Side-chain substitutions in a minibinder against an archaeal MPN domain-containing protein

The starting design is a helical minibinder of 73 residues that sits across a helix and a neighbouring strand of its target, an MPN domain-containing protein from Archaea. However plausible they seem, all structures and binding effects described here are computed, not measured.

Target sequence: MQQISRIDRETLGFILGASRSSHPREFAGVLRAAGDVVKEVLILPGTLSSDESAVLRLHMLPIDPSACGTVHSHPSTSASPSGEDLAMFAKFGYIHIIAASPYDERSWKAYNHRGEEVILEVVG

Starting binder sequence: QYNFAALANFGGKGTMVDAVEEVHAEYKKRYPNSKKADKFYERWLKKAEKKGPGLATSKEMMAILAEFDKEVQ

On the target helix, F14 is surrounded by binder residues F4, L7, S58, M61 and M62. Binder F4 also covers target G17 and A18, and binder M62 reaches target E10. Along the strand, binder A56 and S58 form backbone hydrogen bonds with target I43 and V41, respectively. Between them, binder T57 hydrogen-bonds to target E40, while binder F10 and M61 rest against target I43.

Each step alters the parent, the best binder so far. The first substitution, A56V, is predicted to strengthen binding. This loop residue keeps its backbone hydrogen bond with target I43 and now packs against that residue too. Valine's two extra methyl groups probably bury more nonpolar surface without disturbing the backbone pairing. The variant becomes the parent.

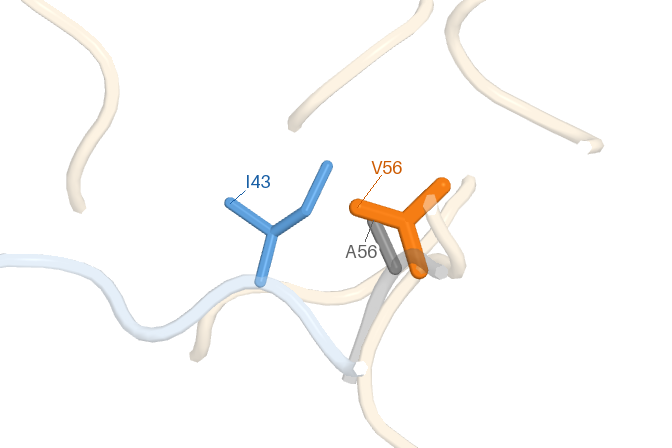
Binder A56V beside target I43, with the old side chain in gray, the new one in orange and the target in blue. These views use one predicted model apiece and draw its polar contacts as dashes; the text counts only contacts that most of the models share.

With T57L, predicted affinity decreases sharply. Threonine hydrogen-bonds to target E40 and lies against E40 and L42, whereas the leucine variant cannot be placed reliably on the target. A wholly nonpolar side chain may be a poor neighbour for the carboxylate. T57 stays.

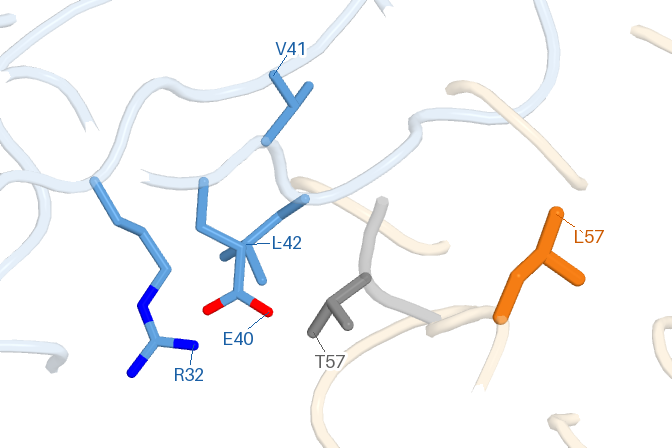
T57L laid onto the parent's pose, near target R32, E40 and L42.

The combination A5M/F10A/L55I/M62I is predicted to be very damaging. Binder F10 had packed on target I43 and P45, but alanine makes no lasting contact. The binder shifts, and its L7 leaves target F14 and A18. Binder I55 adds a contact with target I43, I62 keeps methionine's partners, and position 5 remains marginal. Removing the aromatic ring may matter, but the four effects cannot be separated, and none of the substitutions is kept.

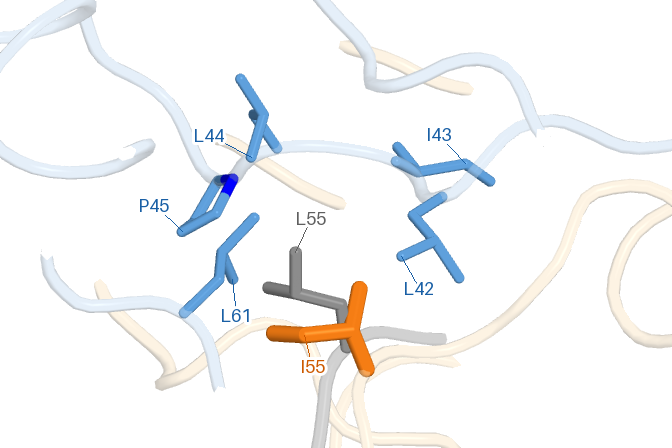
L55I among target L42, I43, P45 and L61.

L55Q gives a large predicted loss. In the parent, this loop leucine lies against two target leucines, L42 and L61. Glutamine keeps the first contact, loses the second and gains a hydrogen bond to the backbone of target I43. The new bond apparently fails to repay the lost hydrophobic packing, so L55 remains.

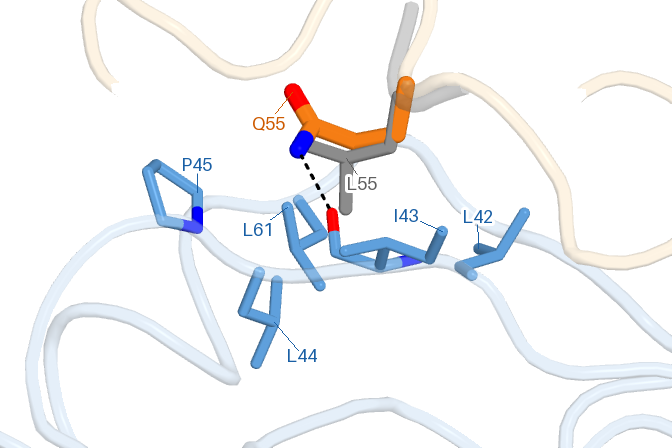
L55Q with target L42, I43 and L61.

A8P, in the binder's first helix, is predicted to be tolerated, with no clear change in affinity. Alanine only grazes target S21 and R25, and proline just as lightly brushes these and S22. Binder N9 gains a hydrogen bond to target R25 while binder L7 loses target F14, changes that may offset each other. The parent keeps alanine.

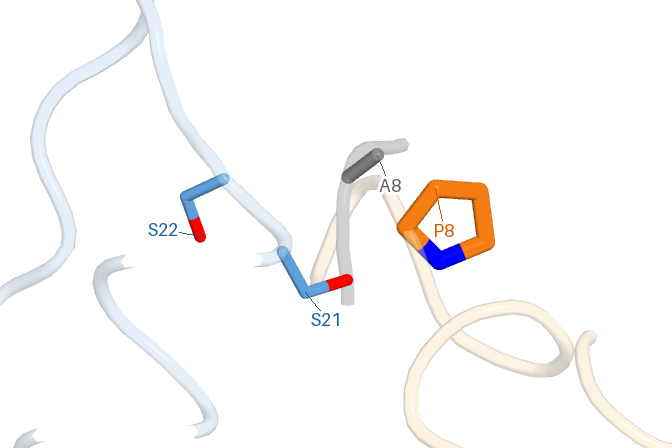
A8P next to target S21 and S22.

S58F, in the binder's fourth helix, is predicted to weaken binding greatly. Serine fits against target F14 and V41 and hydrogen-bonds to the V41 backbone through both its own backbone and its hydroxyl. The variant has no dependable binding pose. Phenylalanine lacks the hydroxyl and is probably too large for the space, and it is not kept.

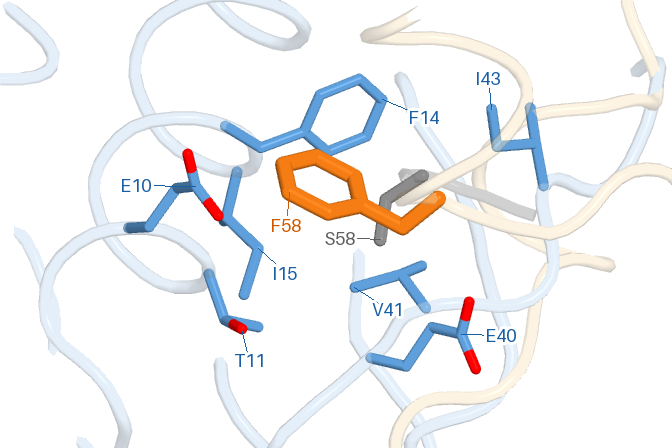
S58F superimposed on the parent's pose, with target F14, V41 and I43.

Predicted affinity is also far lower with S58W. No trustworthy arrangement of the complex emerges. Tryptophan can donate a hydrogen bond, but its double ring presumably cannot approach the backbone of target V41 as serine does. The parent is unchanged.

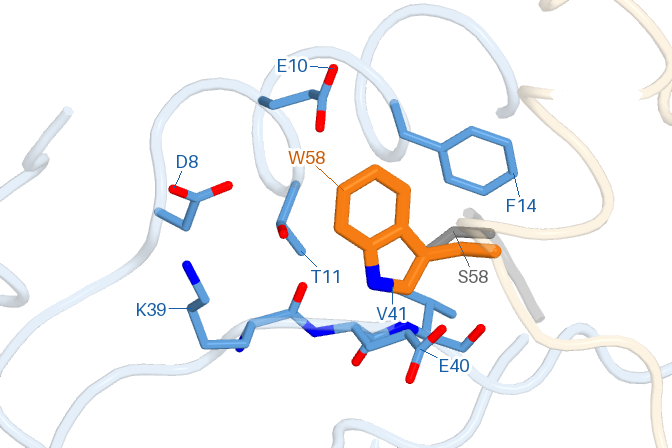
S58W placed in the parent's pose, near target T11, F14 and V41.

The step F10L/G54T/T57D/D69E brings a large predicted loss. Binder L10 only skims target I43 and P45, where phenylalanine packed. Binder D57 forms a salt bridge with target R32, but trades the hydrogen bond to target E40 for a close approach of like charges. Binder positions 54 and 69 make no lasting target contact before or after. Repulsion and looser packing are both plausible causes, neither isolated, and the set is discarded.

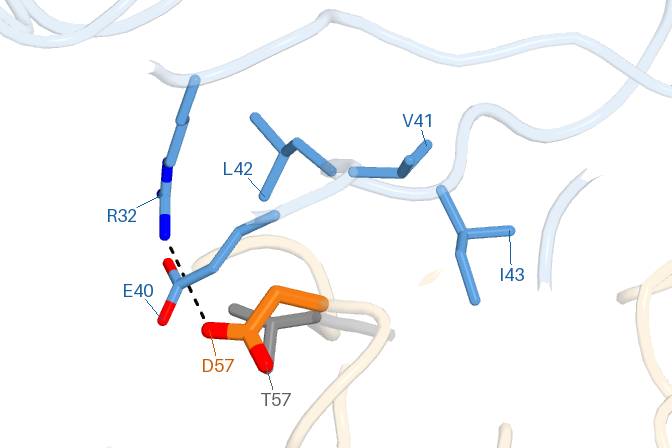
T57D with target R32, E40 and L42.

M62F is predicted to weaken binding. Phenylalanine touches target E10 and F14 just as methionine does, but binder L7 loses its contact with F14. A rigid ring may fit this shared surface less easily than a flexible chain. M62 is retained.

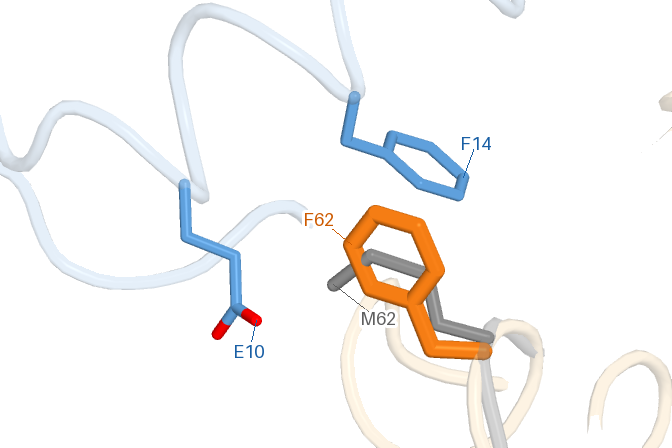
M62F beside target E10 and F14.

For L55P, predicted affinity is much lower. Proline still touches target L42 but no longer reaches target L61. Elsewhere, binder G11 gains a backbone hydrogen bond with target G46, and binder L7 comes away from target F14. Glutamine also lost target L61, which suggests that spanning both target leucines matters. Leucine stays.

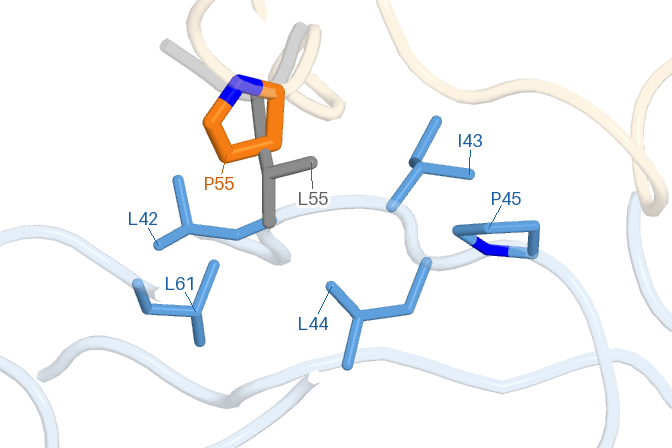
L55P near target L42, P45 and L61.

M62P is predicted to be severely damaging. Methionine's packing on target E10 and F14 gives way to a complex with no reliable pose. Proline is short and lacks a backbone amide hydrogen, so it may both remove packing and distort the fourth helix. It is not carried forward.

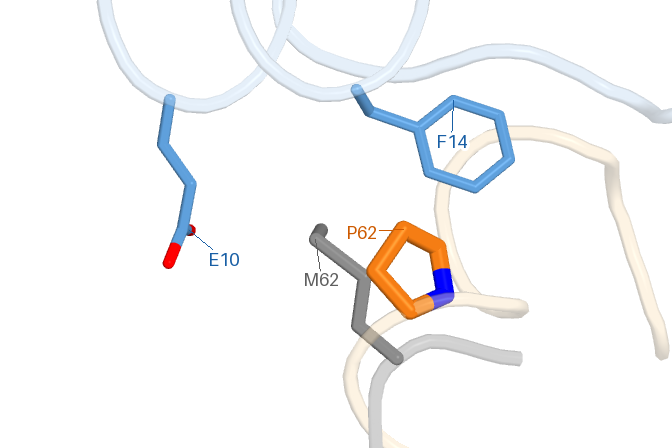
M62P overlaid on the parent's pose, with target E10 and F14.

T57N leaves predicted affinity about the same. Asparagine preserves the hydrogen bond and packing with target E40, although it loses target L42, and binder K59 no longer touches E40. A small, neutral polar group seems an adequate replacement, but without a gain the parent keeps threonine.

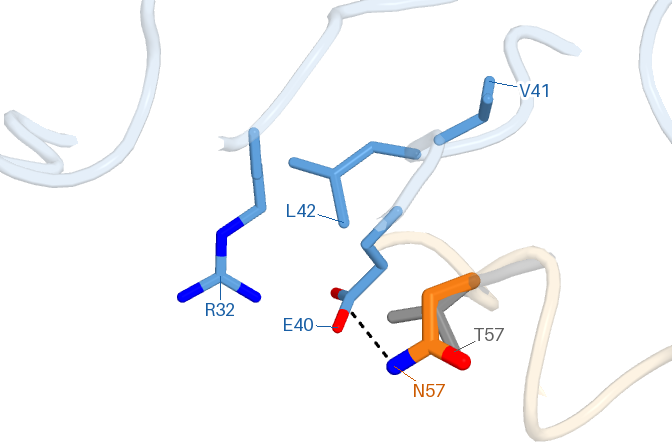
T57N alongside target R32, E40 and L42.

With S58R, predicted affinity decreases steeply. The variant cannot be positioned with confidence, so its contacts are unknown. Arginine is flexible and rich in hydrogen-bond donors, yet it is probably too long for serine's niche beside target F14 and V41, and it brings a charge to a largely nonpolar spot. Serine remains.

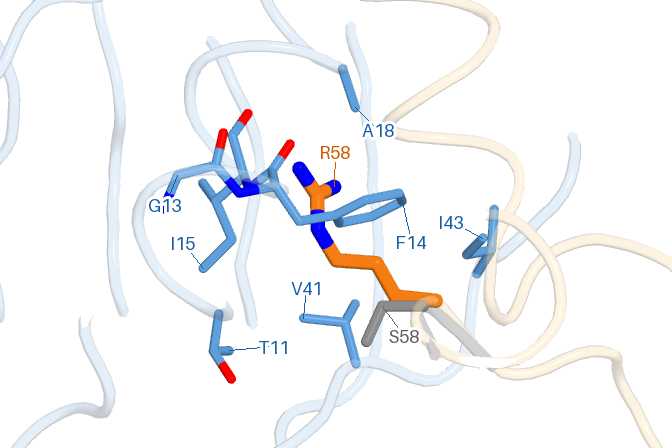
S58R set onto the parent's pose, among target F14, A18, V41 and I43.

S58Y is likewise predicted to weaken binding greatly, and it is dropped. Again no reliable pose results. Tyrosine has a hydroxyl, but at the far end of a ring, where it is unlikely to reproduce serine's bond to target V41. Bulk is the feature it shares with phenylalanine, tryptophan and arginine.

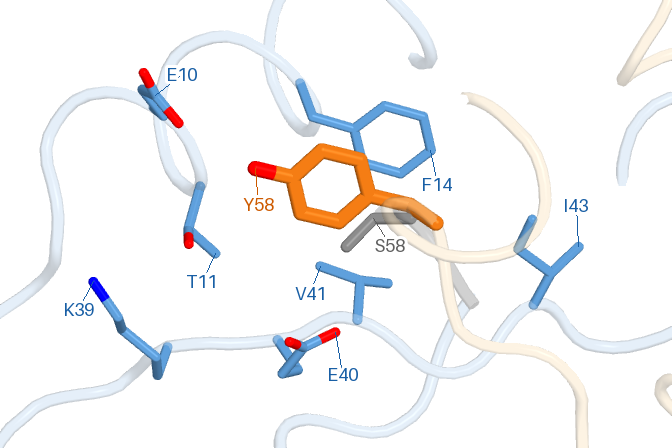
S58Y with target F14, E40, V41 and I43.

T57Y is predicted to be tolerated, without clear gain or loss. Tyrosine gives up the hydrogen bond to target E40 but lies across target R32, E40 and L42, while binder L55 loses target L61. Broader packing may compensate for both losses. Since leucine fared badly here, the site seems to prefer side chains with a polar group, even without that particular bond. The parent stands.

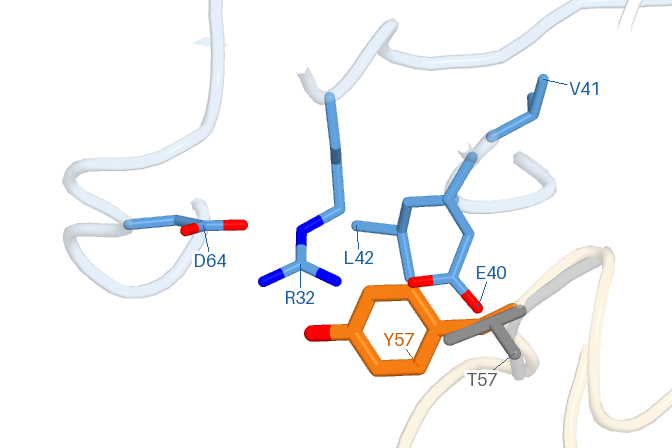
T57Y near target R32, E40, L42 and D64.

L7V/A37V/K47I/A66S is predicted to be advantageous. Binder V7 keeps leucine's contact with target F14 but not with A18, and binder A8 now packs on target S21. Positions 37, 47 and 66, in the binder's third and fourth helices, have no persistent target contact in either form. The contacts do not clearly explain the gain, and no single substitution can be credited. All four pass into the new parent.

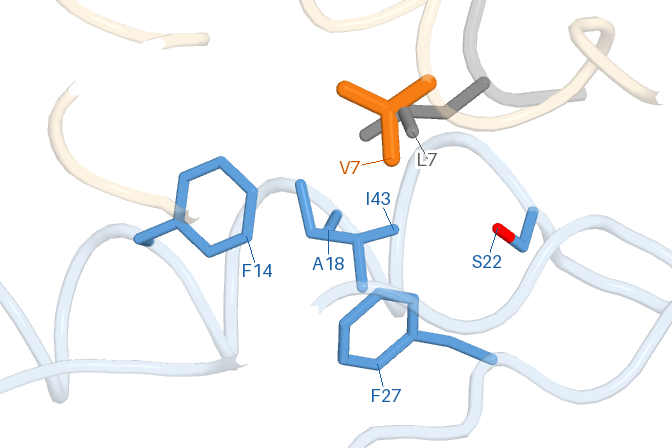
L7V among target F14, A18, F27 and I43.

With F10M, predicted affinity increases. Phenylalanine packed on target I43 and made a backbone hydrogen bond with target G46, whereas methionine only brushes I43, P45 and G46. Its own contacts therefore do not explain the result. Elsewhere, binder F4 gains a backbone hydrogen bond to target S21 and binder V7 reaches target I43, while binder A8 loses S21. The flexible side chain may let its neighbours settle more favourably, and it is kept.

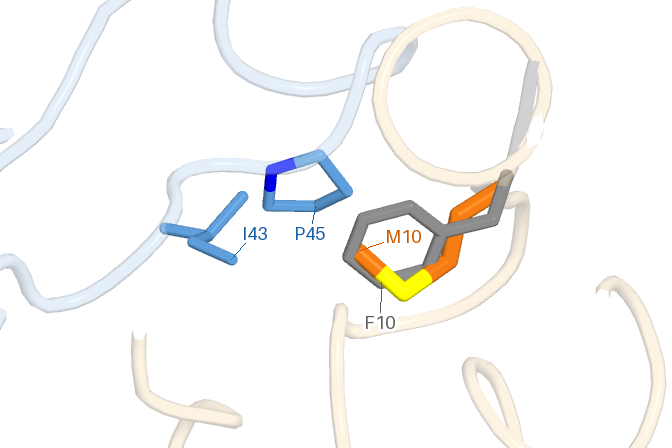
F10M beside target I43 and P45.

The best design overall carries L7V/F10M/A37V/K47I/V56 in place of the original residues, the last arising from A56V, together with A66S. Its predicted affinity is far higher than that of the starting design, and its interface is modelled with confidence.

Final binder sequence: QYNFAAVANMGGKGTMVDAVEEVHAEYKKRYPNSKKVDKFYERWLKIAEKKGPGLVTSKEMMAILSEFDKEVQ

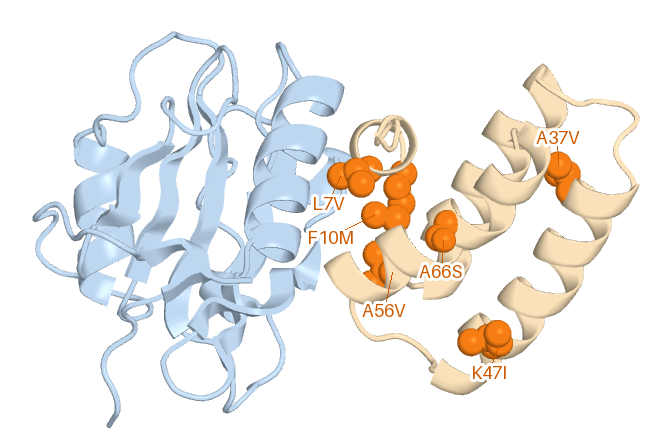
The whole final complex, with the target in pale blue, the binder in pale orange and the side chains that differ from the start as orange spheres.

Against this target, the predictions favour a binder that surrounds target F14 and I43 with nonpolar side chains while pairing its backbone with target V41 and I43. Binder F4, V7, M61 and M62 supply much of that cover, with V7 touching target F14, A18, F27 and I43 in the final model. F4 and M61 were never varied, so their importance is inferred from contacts alone. Methionine is preferred to phenylalanine at binder positions 10 and 62.

Along the target strand, the predictions favour leucine at binder position 55, valine over alanine at 56, an uncharged side chain with a polar group at 57 (threonine, asparagine or tyrosine), and a small, hydrogen-bonding serine at 58. They argue against glutamine or proline at 55, leucine at 57, proline at 62 and, less certainly, a negative charge beside target E40. Most consistently, they disfavour a bulky side chain at binder position 58.